Client: The target is a fimbrial protein from Enterobacteriaceae.

Target sequence: MKKSILASVIALGMVSGLAQAAGNEVQFVGSVVATTCDLEASGTGSDAGLVKNIIELGQTKINTPGKEVTFAFKPVNNAQNQQNQQNCEQLAGSNSKVVLTWNSNAFDGQNGLGAISGAASDAFVTVQALNADTNNNVVMLTSGDSQEFAAAKLASDGLQYKAQLVGKTQPGDFQTASKFTVHYK

Starting antibody Fv, with heavy (H:) and light (L:) chains each numbered sequentially: VH: QVQLVQSGAEVKKPGASVKLSCKASGYGLTKVQAHWVRQAPGQSLEWLGWIRPQSNKTQYSQKFQDRVTITRDTSARTSYMELSSLRSGDTAVYFCARPLLQPGSNYFAYWGKGTLVTVSS VL: DIQMTQSPDSLAVSLGERATINCKSSQSLFFGYNKKDQLAWYQQKPGQPPKVLIYWASTRASGVPDRFSASGSGTDFTLTISSLQAADVAVYYCHQTLSSPGTFGQGTKVEIK

The predicted pose of the binder on its target:
């Protein structure tokens, strides 16, 4: 599942244009960008880098918040993707902004990311940004929630987040997921 | 300007089904769980179930799980509750309700005016 | 299911006097995530839907007059109307929101003596 970073810029422009369109008009808006940067998520600290795009939250008790686990989105960095490193460095040296948008059917409209699978069916995960310029330290509750970061962070600590599994009344395994979309402005 | 508008009163015979609607208007109401609660005459409130804002995932009270179906039409900003195999004990006012879009706030901040369903032979 | 028991079932209080309603849950309503008891109080007047007065056991909802206050923790909760007014004649319900299904007390009818 390779990224579609190039497509993410279009969605925000389309929403703005549709809000102002005449009643019998459909607007098609978008942009063409000079470069894009592919990102991947991994834990930070002692759990960093073991499995990309999987954040291990550990165990918690019923009715109890678990430990806060930090993770970051960083440029994908491997030998088969050296153009991506150059693209990310170019963006990090610019005045560009990075916008991460989160989408999931697991957003429960109340607490955060609810269960997709597992017996802990009323547990949830909170996710919030730690170094964003917008919506920083705000738990995401709905699909389409986004945070904006200075692109310079792509060359440093990355786009930082924390996640926390919160147990409620049902014990058991818990899995949830969200897609992320990246665009640059 | 935030409100939940429910469909009108219904009279049904035992064994029939009823489908009630609840249209949301106002900021944020389509982004939260849609709940349904009923109140029989002279009785307390009784939760029936909810549906998620972004999927068709539902949760129902065990008492009603074999007879209740909660759906929604996102484009119409409307939640539906259908109760089948009606019996006289299902005579009640049926409310739609919504929590605030706020973590840990599971109380019902917004209520529709209720729809009376009368089941009589 | 968490059982919610209110007392008294009905209460007659003179205008301007204090009304006290109790609610007891069959298990603790404390939620470790937000460190709040998941208990709400609603007012319901005849022919109307419920209206939230208090959430998280003691937090007054926006627009609710100061004469309504609430306290309690764990399994024991109290709603107090410090100076009863005619507009306060209603049925009052407690509601736990910790565990599905969320459950309500049987209600307490408050009347003017």
């Amino acid at each position: 599942m390779k990224k579609s970073i190039l497509a993410s810029v279009i969605a925000l422009g389309m929403v703005s244009g549709l809000a102002q369109a005449a009643g019998n008009e459909v607007q098609f808006v978008g942009s063409v960008v000079a470069t894009t940067c592919d990102l991947e998520a991994s834990g930070t600290g002692s759990d960093a880098g073991l499995v990309k795009n999987i954040i291990e939250l550990g165990q918690t008790k019923i009715n109890t918040p678990g430990k806060e686990v930090t993770f970051a989105f960083k440029p994908v960095n491997n030998a088969q993707n050296q153009q991506n490193q150059q693209n990310c460095e170019q963006l990090a040296g610019s005045n560009s902004k990075v916008v991460l948008t989160w989408n999931s059917n697991a957003f429960d409209g109340q607490n955060g990311l609810g269960a997709i699978s597992g017996a802990a069916s009323d547990a949830f995960v909170t996710v919030q940004a730690l170094n964003a310029d917008t919506n920083n330290n705000v738990v995401m509750l709905t699909s389409g929630d986004s945070q904006e970061f200075a692109a310079a962070k792509l060359a440093s600590d990355g786009l930082q987040y924390k996640a926390q599994l919160v147990g409620k009344t049902q014990p058991g395994d818990f899995q949830t997921a969200s897609k992320f979309t990246v665009h640059y402005k | 300007q935030v409100q939940l508008v429910q469909s009108g009163a219904e009279v049904k015979k035992p064994g029939a089904s009823v489908k009630l609607s609840c249209k949301a208007s106002g900021y944020g109401l389509t982004k939260v769980q849609a709940h349904w609660v009923r109140q029989a005459p002279g009785q307390s409130l009784e939760w029936l179930g909810w549906i998620r804002p972004q999927s068709n995932k539902t949760q129902y009270s065990q008492k009603f799980q074999d007879r209740v179906t909660i759906t929604r039409d996102t484009s119409a900003r409307t939640s539906y509750m259908e109760l089948s195999s009606l019996r006289s004990g299902d005579t009640a006012v049926y409310f739609c309700a919504r929590p605030l879009l706020q973590p840990g706030s599971n109380y019902f901040a917004y209520w529709g005016k209720g729809t009376l369903v009368t089941v009589s032979s | 299911d968490i059982q919610m028991t209110q007392s008294p079932d009905s209460l007659a209080v003179s205008l301007g006097e204090r009304a006290t309603i109790n609610c007891k849950s069959s298990q603790s309503l404390f939620f470790g995530y937000n460190k709040k008891d998941q208990l709400a109080w609603y007012q319901q007047k005849p022919g109307q839907p419920p209206k939230v007065l208090i959430y998280w056991a003691s937090t007054r909802a926006s627009g609710v007059p100061d004469r309504f206050s609430a306290s309690g923790s764990g399994t024991d909760f109290t709603l107090t109307i410090s100076s009863l007014q005619a507009a306060d004649v209603a049925v009052y319900y407690c509601h736990q929101t910790l565990s599905s299904p969320g459950t309500f007390g049987q209600g307490t009818k408050v009347e003017i003596k």

Consultant: All structures and effects of sequence changes here are computed predictions, not measurements.

Client: True or false: the substitution H:S55→R would boost predicted affinity.

Consultant: False; predicted affinity goes down. In CDR-H2, the small serine rests against target N105. With arginine there is no reliable pose, so contacts cannot explain the loss. The starting design stays.

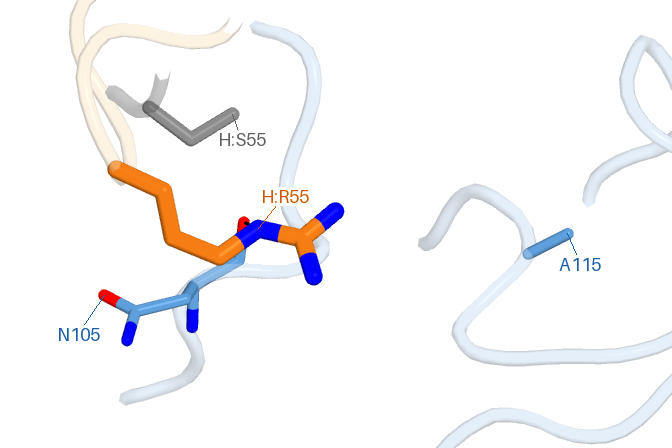
H:S55→R near target N105 and A115, with the old side chain gray, the new one orange and target residues blue. Dashes in these pictures mark polar contacts in a single prediction; the description keeps to bonds found in a majority of the models.

Client: Is H:P103→H an upgrade?

Consultant: Yes, a large predicted upgrade. The CDR-H3 proline touches only target L141. Histidine keeps that contact, adds N111 and V139, and hydrogen-bonds to the backbone of Q110. Its ring can both pack and bond, which probably suits this partly polar, partly hydrophobic patch. Although some contacts elsewhere are lost, this becomes the best design so far.

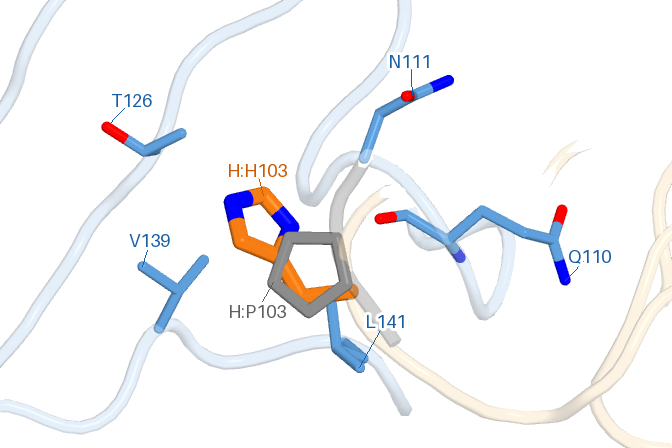
H:P103→H with target Q110, N111, V139 and L141.

Client: Does binding get worse or better with H:L101→K?

Consultant: Worse, the predictions say, so leucine stays. Both side chains lie against target G109 and T142, and the contacts offer no clear explanation. Lysine may bring a charge to a spot with nothing to balance it.

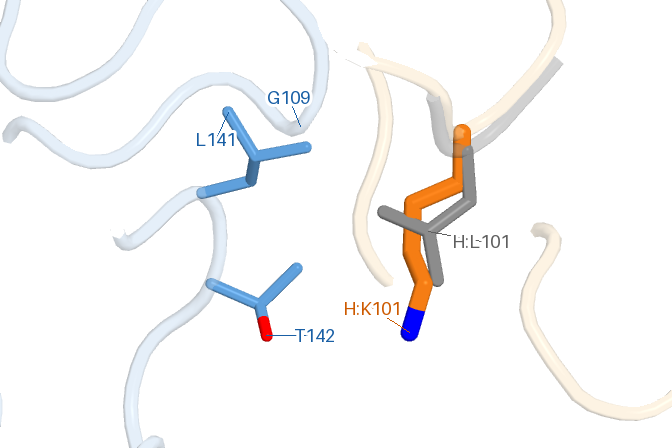
H:L101→K with target G109, L141 and T142.

Client: True or false: H:Q54→Y would raise predicted affinity.

Consultant: True, predicted affinity goes up. The CDR-H2 glutamine touches target N105 and S143, and tyrosine extends that reach to F107 and T142. Its broad ring probably bridges these two target loops better. It joins H:H103 in the best design so far.

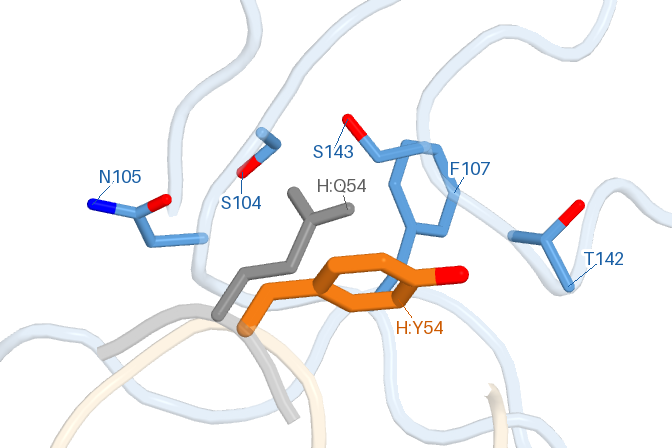
H:Q54→Y with target N105, F107, T142 and S143.

Client: Is H:K31→R together with H:S55→D an upgrade?

Consultant: No, a predicted downgrade, and neither is kept. The CDR-H1 arginine meets target T142 as lysine does, and aspartate meets N105 as serine does, while H:R52 loses contact with target G114. The pair brings no new partner, but I cannot tell which substitution is responsible.

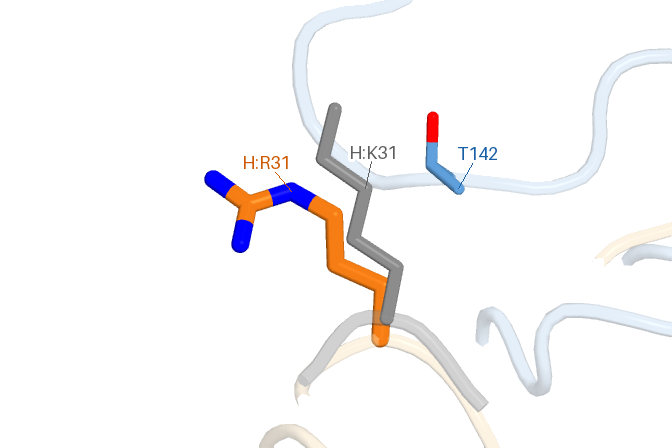
H:K31→R beside target T142.

Client: Does L:Y33→L make binding worse or better?

Consultant: Much worse in the predictions, so tyrosine stays. In CDR-L1, it lies on target strand residues F124, T126 and V166. Leucine keeps F124 and V166 but trades T126 for P65, and L:G32 loses its hydrogen bond to target N63. I infer that this largely hydrophobic surface suits a flat aromatic ring better than a shorter, branched side chain.

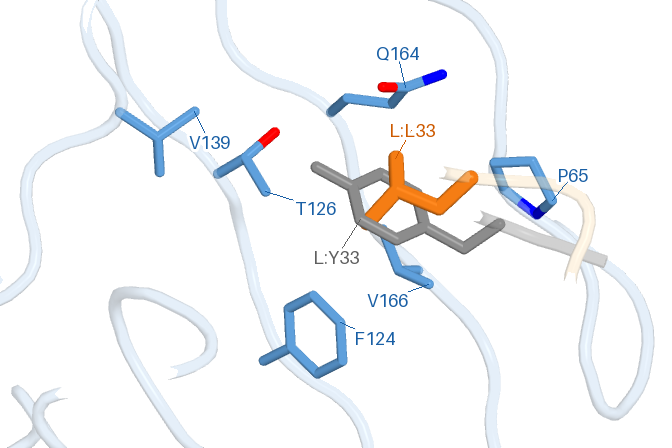
L:Y33→L with target P65, F124, T126 and V166.

Client: True or false: H:L101→F would strengthen predicted binding.

Consultant: False; predicted affinity drops sharply, and leucine is retained. Phenylalanine keeps target G109 and T142 and adds L141, while H:Q33 loses contact with target D108. Extra contact is evidently no guarantee. Since lysine also does poorly, the site may prefer leucine's combination of moderate size and nonpolar character.

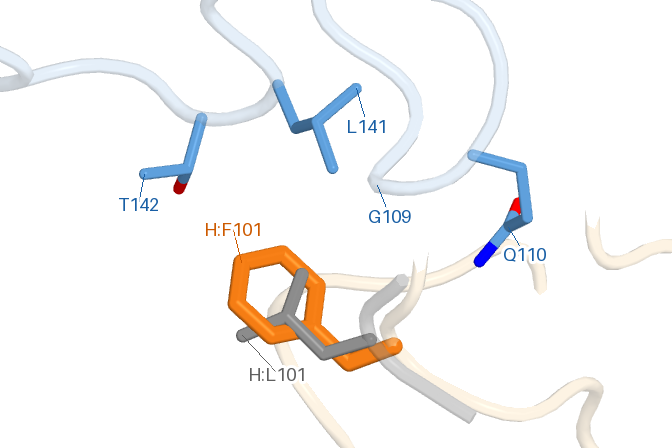
H:L101→F with target G109, Q110, L141 and T142.

Client: Is L:F30→W an upgrade?

Consultant: No, more of a predicted sidegrade, and it is not carried forward. Either residue hydrogen-bonds to target N63 through its own backbone, which probably explains why a larger ring matters so little.

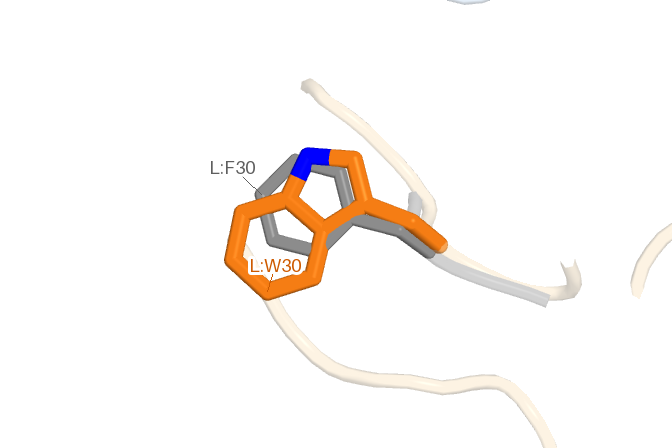
L:F30→W, with no target residue close enough to be drawn.

Client: Is binding worse or better with H:Q33→K plus L:T97→S?

Consultant: Better, as modelled, and both enter the best design so far. In CDR-H1, lysine sits against target D108 as glutamine does. In CDR-L3, threonine and serine alike only graze target K168. A positive charge beside the acidic D108 is a plausible reason, but the contacts are unchanged and neither substitution is tested alone.

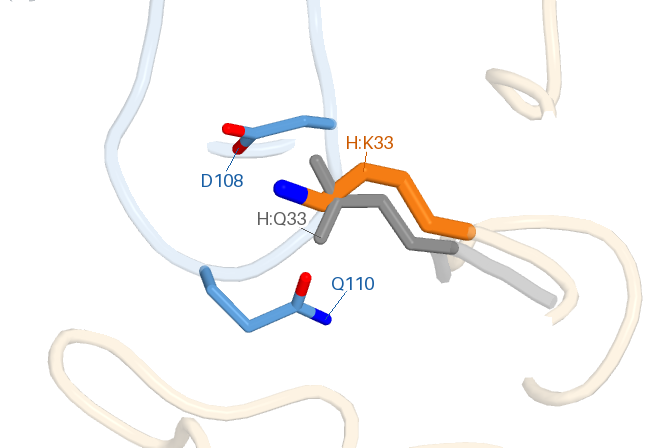
H:Q33→K with target D108 and Q110.

Client: True or false: going back with H:H103→P would boost predicted affinity.

Consultant: False; predicted affinity falls, so histidine stays. Proline holds on to target L141 but gives up N111, V139 and the hydrogen bond to the Q110 backbone. H:Y54 also loses a hydrogen bond it now makes to the backbone of target S143. This supports histidine's value in the newer design too.

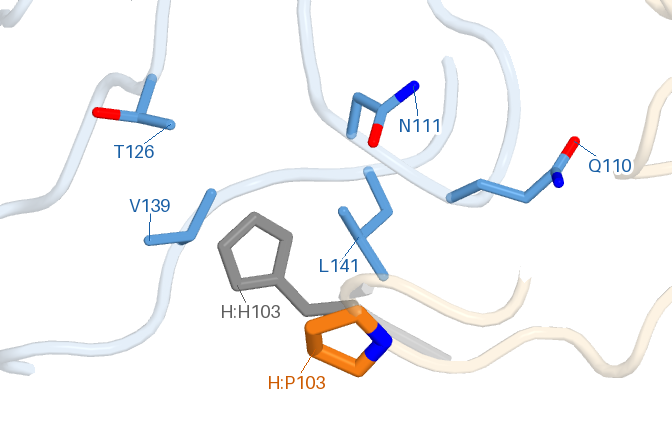
H:H103→P with target Q110, N111, V139 and L141.

Client: Is L:F30→Y with L:S97→D an upgrade?

Consultant: No, the pair is predicted to be about level, and neither is kept. Tyrosine preserves the bond from its backbone to target N63. Aspartate, like serine, hardly reaches target K168, perhaps too distant for the opposite charges to help.

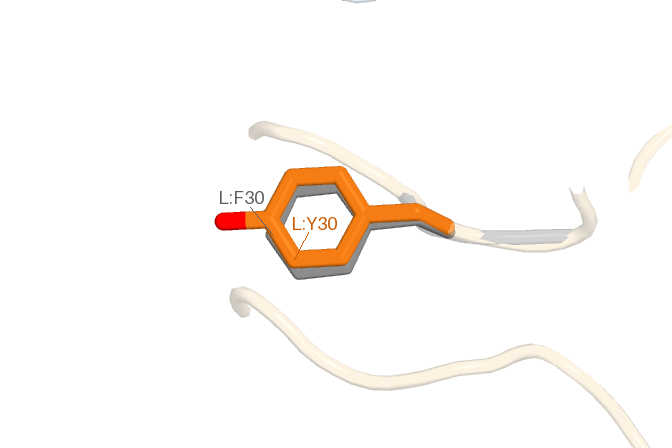
L:F30→Y, with no target residue near enough to be drawn.

Client: Does binding get worse or better with H:Y54→N and H:H103→P together?

Consultant: Far worse, by prediction, and both are dropped. Asparagine keeps target N105 and hydrogen-bonds to the backbones of S104 and F107, but loses tyrosine's reach to T142 and S143. Proline again touches only L141. The fall exceeds that for proline alone, suggesting that asparagine's new bonds do not replace the ring's packing.

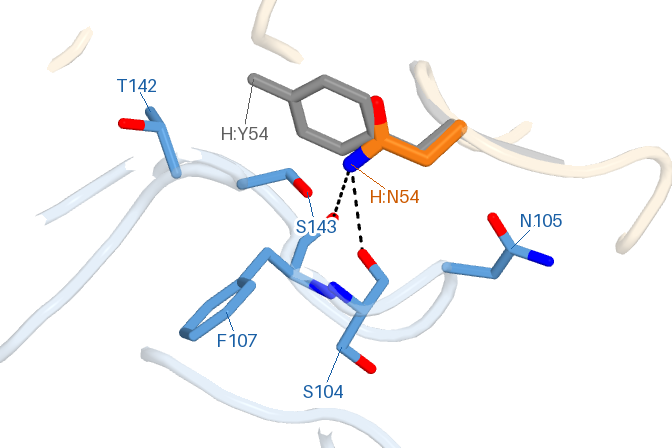
H:Y54→N with target S104, N105, F107, T142 and S143.

Client: True or false: H:P53→R with H:L101→S would improve predicted affinity.

Consultant: False; predicted affinity falls steeply, so neither is adopted. The CDR-H2 proline rests on target D108, whereas arginine finds no stable partner despite its complementary charge. Serine swaps leucine's packing on G109 and T142 for a hydrogen bond to the G109 backbone. Lost packing at either position could be the cause, as could losing proline's hold on the loop's shape.

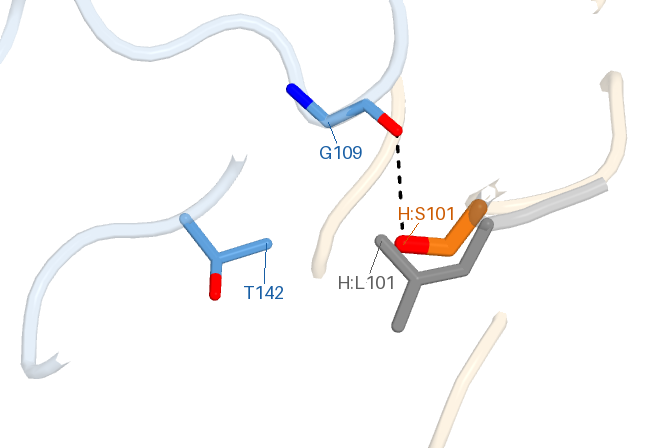
H:L101→S with target G109 and T142.

Client: Is L:G32→Y an upgrade?

Consultant: No, a sidegrade in the predictions, and glycine stays. Tyrosine keeps the bond from its backbone to target N63 and also packs against that residue. This CDR-L1 position seems to have room for a ring but little to gain from one.

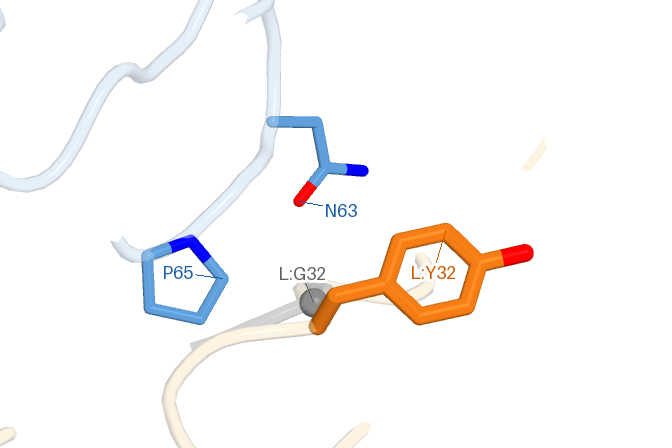
L:G32→Y with target N63 and P65.

Client: Is binding worse or better with H:Y54→N plus H:S55→Q?

Consultant: Worse, according to the predictions, so both are left out. Asparagine touches only target N105, giving up tyrosine's contacts with F107, T142 and S143. Glutamine meets N105 just as serine does. Losing the ring is the likelier cause, though this trial cannot separate the two.

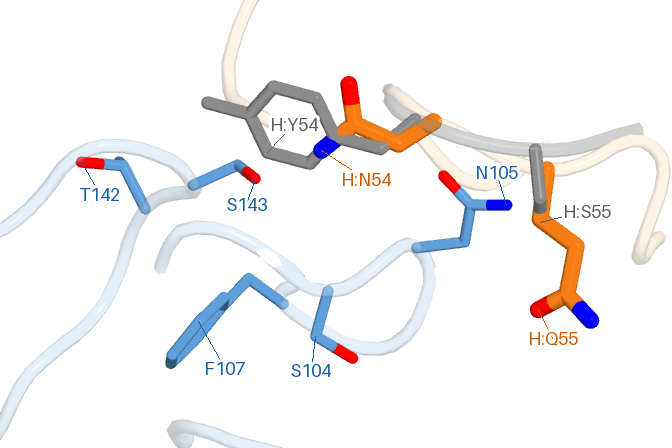
H:Y54→N and H:S55→Q with target N105, F107, T142 and S143.

Client: Which design is best overall?

Consultant: The one carrying H:Q33→K, H:Q54→Y, H:P103→H and L:T97→S. It is predicted to bind far better than the start, with a confidently modelled interface.

Final sequence: VH: QVQLVQSGAEVKKPGASVKLSCKASGYGLTKVKAHWVRQAPGQSLEWLGWIRPYSNKTQYSQKFQDRVTITRDTSARTSYMELSSLRSGDTAVYFCARPLLQHGSNYFAYWGKGTLVTVSS VL: DIQMTQSPDSLAVSLGERATINCKSSQSLFFGYNKKDQLAWYQQKPGQPPKVLIYWASTRASGVPDRFSASGSGTDFTLTISSLQAADVAVYYCHQSLSSPGTFGQGTKVEIK

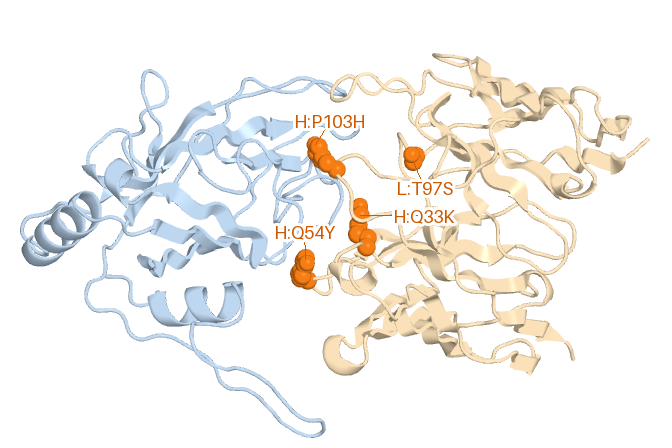
The whole final complex, with the target pale blue, the binder pale orange and side chains that differ from the start as orange spheres.

Client: What does this target want from a binder?

Consultant: The predictions favor a heavy chain that grips the target loops around N105 to N111 and V139 to S143. That means histidine at H:103, packing while bonding to the Q110 backbone, aromatic tyrosine at H:54, spanning both loops, and medium-sized, nonpolar leucine at H:101, against G109 and T142. Lysine at H:33 beside target D108 is favored too, though only tested alongside L:S97.

On the light chain, they favor the aromatic L:Y33 over target F124 and V166, a patch shared with the untested L:F31. L:30 and L:32 bond to target N63 through their backbones and tolerate the rings tried, with no predicted gain.

They argue against proline at H:103, lysine or phenylalanine at H:101, leucine at L:33 and arginine at H:55. Every variant replacing H:S55, H:P53 or H:Y54 also fares worse, though mostly in paired substitutions, so keeping those residues is the safer choice.